# Editing a minibinder against a Bacteroidales DUF4251 protein

The starting design was a helical minibinder of 92 residues, set against a DUF4251 domain-containing protein from Bacteroidales. All structures and binding effects described here were computed, and none was measured.

Target sequence: MKTLIATALIALFMISCKSGESLSKQETISQITNKVESQNYKFVPTTALPTSGKSINLNYSYSLRISKDTVDSYLPYFGRAYVAPMSTDEGGIKFISTDFEYTQTKGKKDMWEVAIKPRDNAKKYTLTLQIGNTGYATLTVQDTNRQTISFYGKIE

Starting binder sequence: SDDEEDDITDEELEALNREFIRNRNLVLPADFHLFMQSFHEKNPELPEKKPGLSPRQRKRRERRFKRDLKRAFREFFPKYKKRMAKKAKKQQ

The binder's second helix lay across the target's strands, with binder His33 against target Met111, Gln130 and Tyr136 through Thr138. Further along that helix, Met36, Gln37 and His40 met a pair of target tyrosines, Tyr136 and Tyr152. The first helix rested on target Leu49 and the loop that follows it, while the third reached the same loop at Ser55 and Asn57. Each step below was compared with the working design, the best variant up to that point.

## Step 1: Ile21 to Asn

The computed verdict on Ile21 to Asn was sharply reduced binding. In the binder's first helix, Ile21 had rested against Ser52 and Gly53 of the target loop. Asparagine offers a polar amide in place of that hydrocarbon surface, but the variant could not be placed reliably on the target, so its contacts gave no explanation. The starting design was retained.

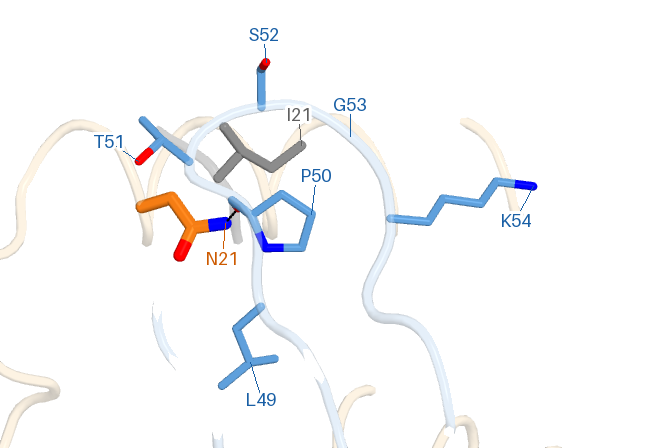
Binder Ile21 (gray, the old side chain) to Asn (orange, the new one), with target Leu49 through Lys54 in blue. Only one of the repeated predictions is pictured each time, with dashes for its possible hydrogen bonds; the discussion ignores those that don't recur across predictions.

## Step 2: Lys70 to Arg

Introducing Lys70 to Arg lowered the binder's predicted affinity. At this third-helix position, both side chains hydrogen-bonded to target Ser55, and both carry a positive charge. Elsewhere, binder His33 lost its packing against target Tyr136. The bulkier arginine may have nudged the binder's seating, though the local contacts did not show how. Lys70 stayed.

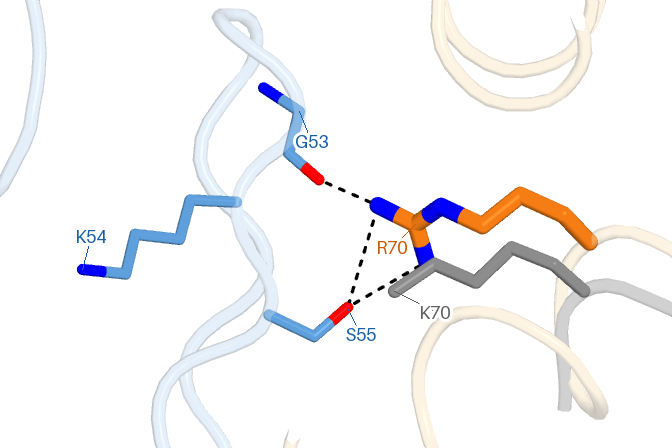
Binder Lys70 to Arg beside target Gly53, Lys54 and Ser55.

## Step 3: His33 to Leu

In modelled binding, the His33 to Leu variant was severely impaired. Binder His33 had combined broad packing on the target's strands with a hydrogen bond to target Thr138. A leucine side chain cannot make that bond, which is a plausible cause, although no dependable pose emerged to check it against. The edit was dropped.

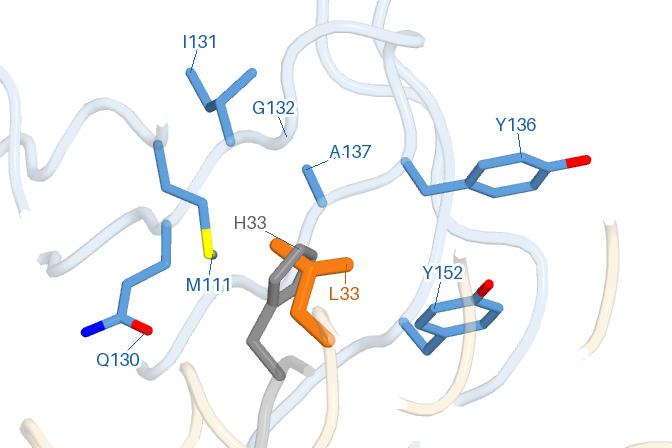
Binder His33 to Leu among target Met111, Gln130, Tyr136, Ala137 and Tyr152.

## Step 4: Gln37 to Phe

Gln37 to Phe was predicted to make a much looser binder than the working design. From the second helix, Gln37 had leaned on target Tyr136. Aromatic rings can pack well together if they have room to align, but this variant had no well-defined placement. Perhaps the rigid ring did not fit where the flexible glutamine had. Gln37 was kept.

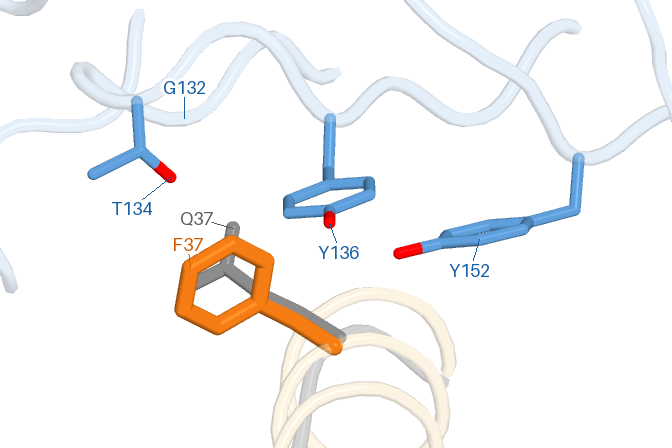
Binder Gln37 to Phe, laid onto the earlier design's pose, near target Gly132, Thr134, Tyr136 and Tyr152.

## Step 5: Pro29 to Lys

For Pro29 to Lys, the predicted verdict was a large loss of binding. Pro29, early in the binder's second helix, had only grazed target Gln130, and the lysine variant gave no trustworthy complex. So light a contact does not explain the loss. Proline's constrained backbone may have helped set the start of the helix. The working design kept it.

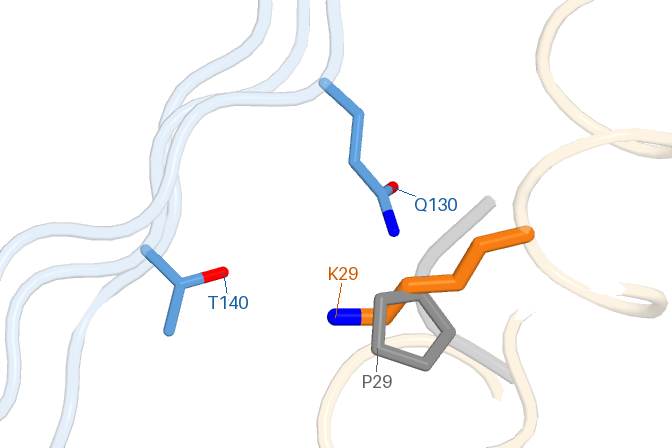
Binder Pro29 to Lys with target Gln130 and Thr140.

## Step 6: His33 to Gln

Changing His33 to Gln greatly lowered the computed affinity. Histidine's seat on the target's strands, with its bond to Thr138, gave way to an uncertain pose. Glutamine can form hydrogen bonds, so polarity alone seemed insufficient here, and the length and shape of the side chain probably mattered too. The edit was set aside.

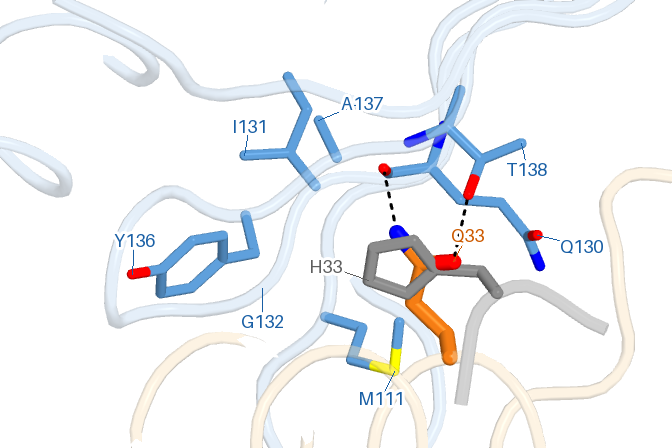
Binder His33 to Gln facing target Met111, Gln130, Tyr136 and Thr138.

## Step 7: His40 to Phe

Binding of the His40 to Phe variant was predicted to be heavily impaired. In the second helix, His40 had touched both target Tyr136 and Tyr152. Phenylalanine keeps a flat ring but is larger and lacks the nitrogens that can pair with a tyrosine hydroxyl. Either difference could have mattered, and without a reliable pose they could not be separated. His40 remained.

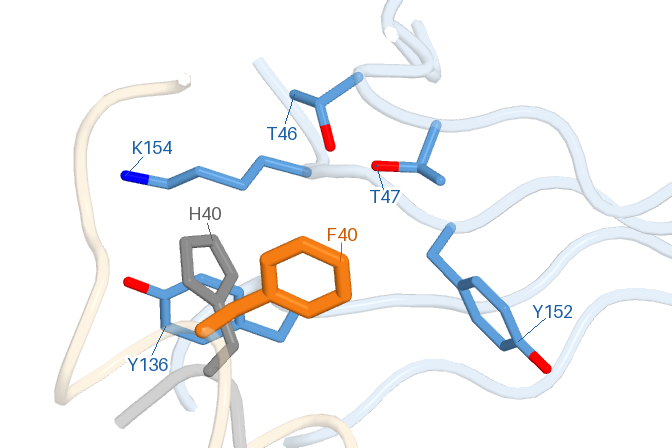
Binder His40 to Phe near target Thr47, Tyr136, Tyr152 and Lys154.

## Step 8: Ile21 to Asn and Pro47 to Phe

Together, Ile21 to Asn and Pro47 to Phe were predicted to make a tighter binder, and the pair entered the working design. Binder position 21 left target Ser52 and Gly53 to lie against Thr51 and hydrogen-bond to its backbone. In the binder's loop, Pro47 had touched target Asn57, whereas Phe47 met target Tyr152, a natural partner for an aromatic ring.

The whole binder shifted. Its Pro29, Met36 and Phe65 gained packing on target Gln130, Leu49 and Thr47, respectively. Its Glu14 and Asp31 lost salt bridges to target Lys54 and Lys108, and its Glu62 stopped packing against target Asn57.

Ile21 to Asn alone had fared badly in step 1, so Phe47 made the difference between those two variants, perhaps by favoring a pose in which the asparagine found a partner. Phe47 was never tried alone, which left the contribution of Asn21 unknown.

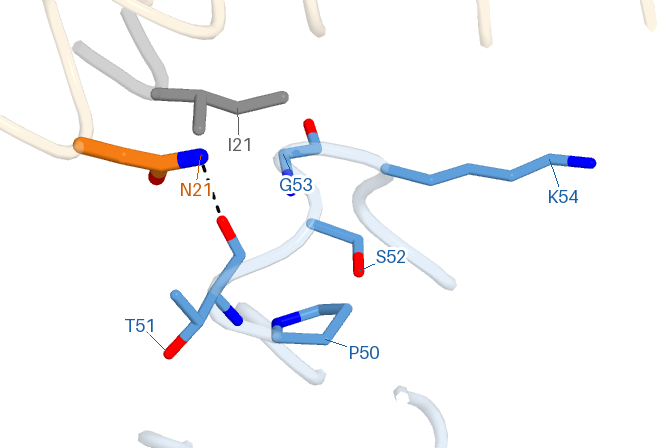
Binder Ile21 to Asn beside the target loop from Pro50 through Lys54.

## Step 9: His33 to Asn

The computed verdict on His33 to Asn was improved binding, and the edit was carried forward. In the shifted pose, binder His33 had hydrogen-bonded to the backbone of target Tyr136 and Thr138 and to the Thr138 side chain. Asn33 preserved these bonds and added one to the backbone of target Gln130, while giving up packing on the two tyrosines.

Elsewhere, binder Asn21 gained a bond to the backbone of target Gly53, and binder Phe20 replaced Met36 against target Leu49. Asparagine is one methylene shorter than glutamine and probably held its amide at a better distance from the strands, though glutamine had been tried only before the shift.

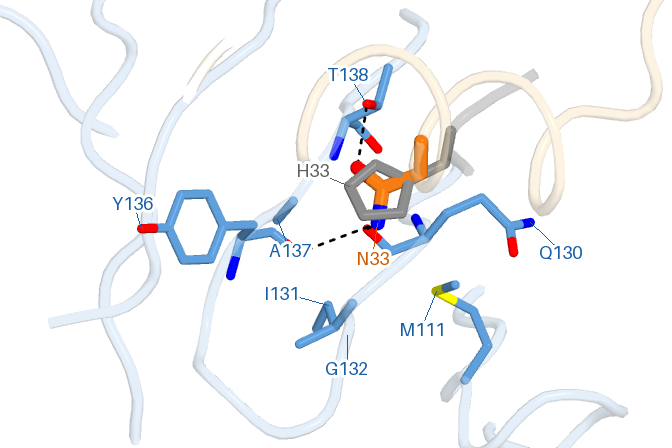
Binder His33 to Asn with target Met111, Gln130 and Tyr136 through Thr138.

## Step 10: Gln37 to Val and Phe65 to His

Introducing Gln37 to Val with Phe65 to His cut the predicted affinity steeply. Binder Gln37 had rested on target Tyr136, which the shorter valine hardly reached. In the third helix, Phe65 had covered target Thr47 and Asn57, while histidine merely brushed Asn57. Binder Asn33 also lost its bond to the backbone of target Tyr136. Packing thinned at both edited sites, so neither edit could be blamed alone, and neither was kept.

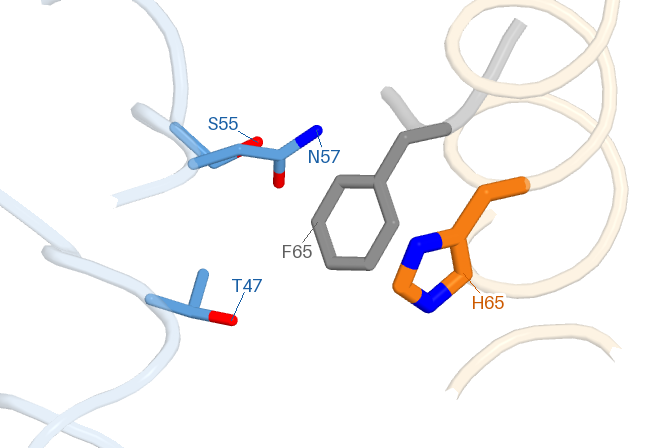
Binder Phe65 to His near target Thr47, Ser55 and Asn57.

## Step 11: Phe32 to Ile and Asn33 to Arg

In computed binding, the variant with Phe32 to Ile and Asn33 to Arg was badly impaired. The ring of binder Phe32 had spanned target Leu49 and Thr138, but isoleucine made only faint contact with Thr138. Arg33 still lay on the strands, yet made none of asparagine's hydrogen bonds, and binder Leu34 came away from target Met111. Lost packing and lost bonds may both have contributed. The pair was discarded.

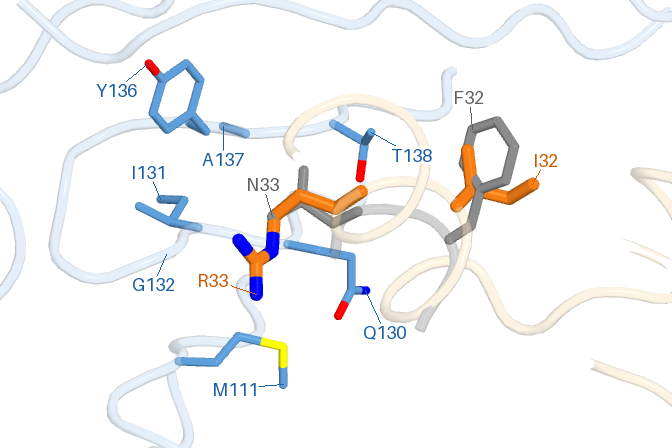
Binder Asn33 to Arg and Phe32 to Ile, with target Met111, Gln130, Tyr136 and Thr138.

## Step 12: Lys66 to Asn

Lys66 to Asn was predicted to make a much tighter binder, and it joined the working design. From the third helix, Lys66 had scarcely reached target Lys54 and Ser55. Asn66 settled against both and hydrogen-bonded to the Ser55 backbone. Binder Glu62 gained a salt bridge with target Lys54, and binder Asn17 gained contact with target Gly53, although binder Arg24 lost its packing on target Leu49.

Loops often leave backbone groups free to pair with a short amide. Removing a positive charge near target Lys54 may also have helped that lysine approach binder Glu62.

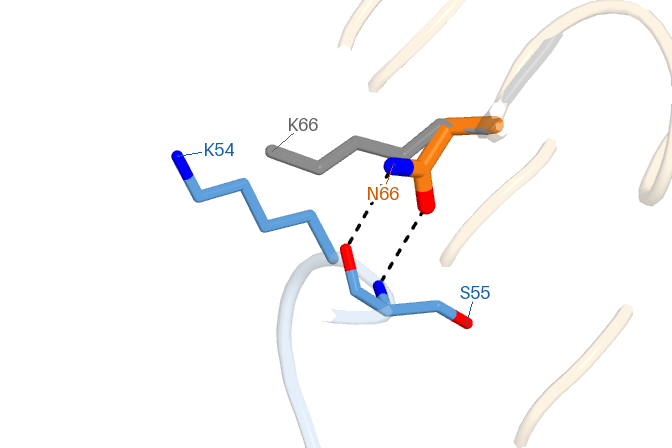
Binder Lys66 to Asn beside target Lys54 and Ser55.

## Step 13: Asn33 to Leu and Gln37 to Glu

The modelled verdict on Asn33 to Leu with Gln37 to Glu was greatly reduced binding. Binder Leu33 touched more of the strand surface than asparagine had, but lost the hydrogen bonds to target Tyr136 and Thr138. Binder Glu37 stayed on target Tyr136 and added a bond to Thr134. Binder Val27 and Leu28 gained contacts, while Asn17 and Phe20 in the first helix lost theirs.

Extra packing apparently could not replace the bonds at position 33, in keeping with step 3, though Glu37 may have shared the blame. Both edits were dropped.

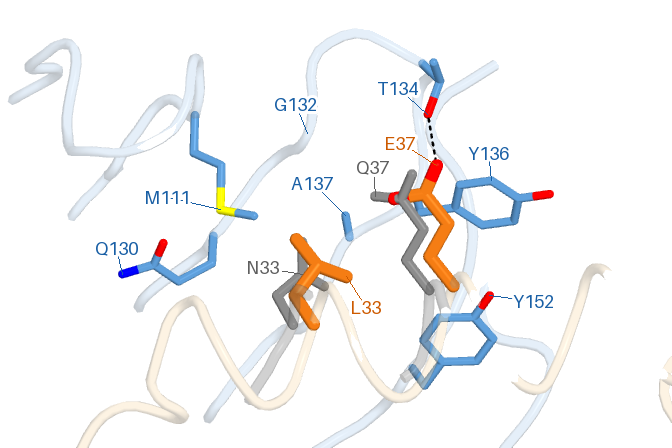
Binder Asn33 to Leu and Gln37 to Glu among target Met111, Gln130, Thr134, Tyr136 and Tyr152.

## Step 14: Glu62 to Gln and Asn66 to Ser

Putting Glu62 to Gln and Asn66 to Ser into the binder lowered its expected affinity. The neutral Gln62 lost the salt bridge to target Lys54 and lay against target Ile56 and Asn57, keeping the bond to the Asn57 backbone. The shorter Ser66 only skimmed target Lys54 and Ser55, without asparagine's backbone bond. This step alone could not apportion the loss, and the working design stood.

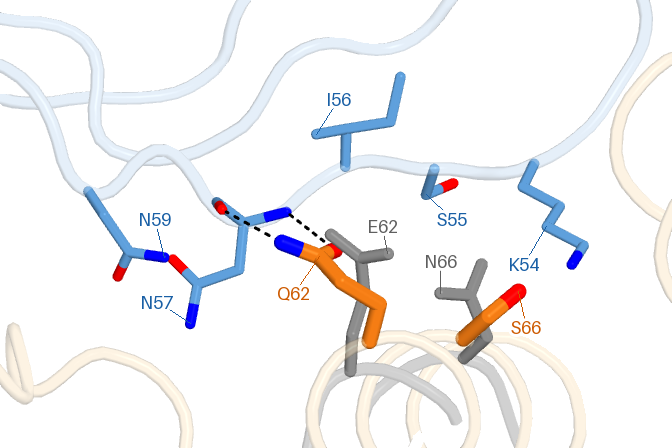
Binder Glu62 to Gln and Asn66 to Ser along target Lys54 through Asn57.

## Step 15: Lys49 to Val

Predicted binding of the Lys49 to Val variant was essentially unchanged. In the binder's loop, Lys49 had made glancing contact with target Leu58, Asn59 and Tyr60. Valine sat more closely against Asn59 and Tyr60, but the added contact brought no clear benefit, and the edit was not adopted.

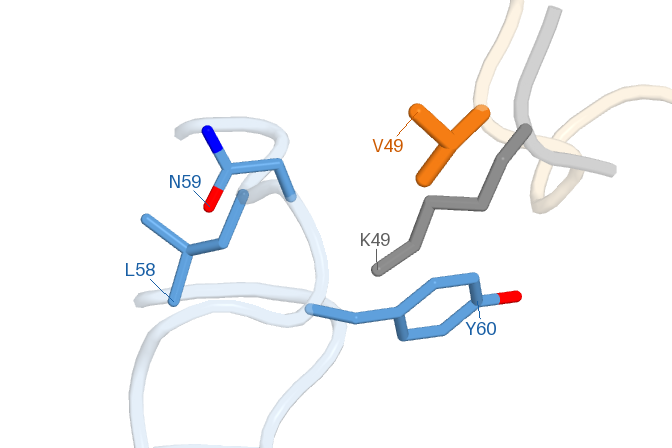
Binder Lys49 to Val near target Leu58, Asn59 and Tyr60.

## Step 16: Lys49 to Tyr

Lys49 to Tyr was predicted to leave the binder about as tight as the working design. Like valine, tyrosine turned lysine's light touch into packing against target Asn59 and Tyr60. Similar results from such different side chains suggested that this loop position contributed little. Lys49 stayed.

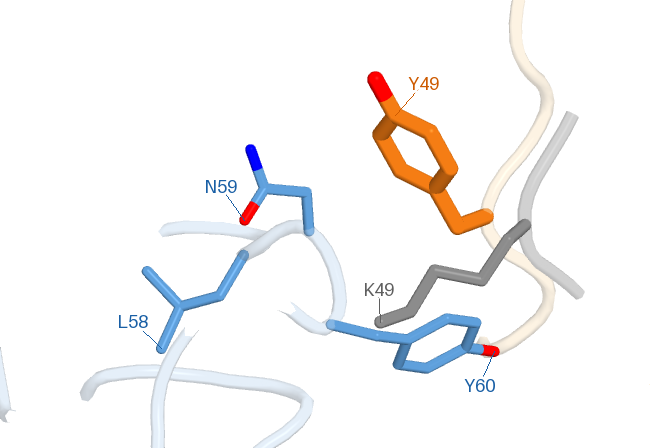
Binder Lys49 to Tyr with target Leu58, Asn59 and Tyr60.

## Step 17: Glu62 to Gln

The computed verdict on Glu62 to Gln alone was roughly unchanged binding. As in step 14, binder Gln62 traded the salt bridge with target Lys54 for packing on Ile56 and Asn57, and kept its bond to the Asn57 backbone. The salt bridge therefore seemed replaceable, which pointed to Asn66 to Ser as the likely source of that earlier loss. Glu62 was retained.

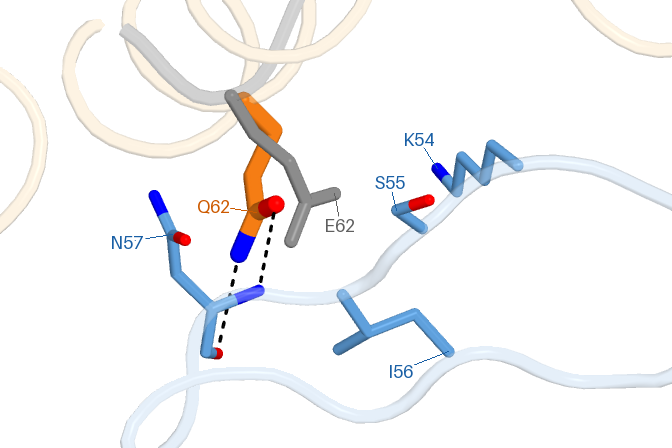
Binder Glu62 to Gln beside target Lys54, Ser55, Ile56 and Asn57.

## The final design

The best design overall came from step 12 and carried Ile21 to Asn, His33 to Asn, Pro47 to Phe and Lys66 to Asn. Its predicted binding was far better than that of the start, and its interface was modelled with confidence.

Final binder sequence: SDDEEDDITDEELEALNREFNRNRNLVLPADFNLFMQSFHEKNPELFEKKPGLSPRQRKRRERRFNRDLKRAFREFFPKYKKRMAKKAKKQQ

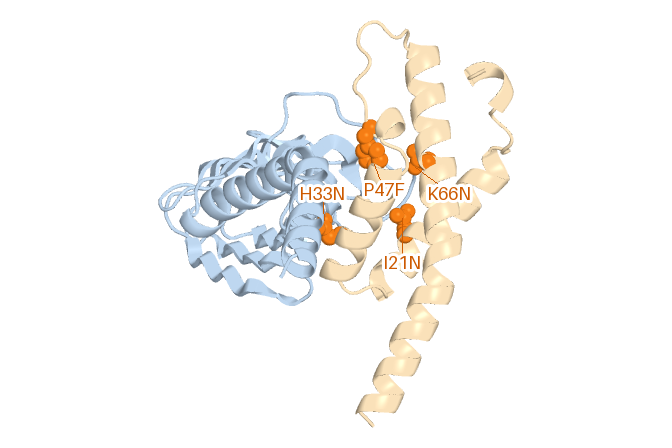
The whole final complex, with the target in pale blue, the binder in pale orange and the side chains that differ from the start as orange spheres.

## What this target wants from a binder

On the target's strands, the predictions favored a compact polar side chain at binder position 33, with asparagine bonding to target Thr138 and the neighboring backbone. Around it, they favored keeping binder Phe32 on target Leu49 and Thr138, binder Gln37 and His40 on the target's tyrosines, and Pro29 early in the helix. Binder Phe47 against target Tyr152 was favored in combination with binder Asn21.

Along the target's loop, the predictions favored hydrogen bonds to the backbone, most clearly from binder Asn66 to target Ser55, and preferred lysine to arginine at binder position 70. Binder positions 49 and 62 tolerated the substitutions tried.

The predictions argued against leucine or glutamine at binder position 33, phenylalanine at 37 or 40, lysine at 29 or 66, and probably serine at 66. Ile32, Arg33, Val37, Glu37 and His65 appeared only in poorly performing pairs, so each remained suspect without being isolated. Overall, the predictions favored short amides placed to meet the target's backbone, with aromatic packing preserved around them.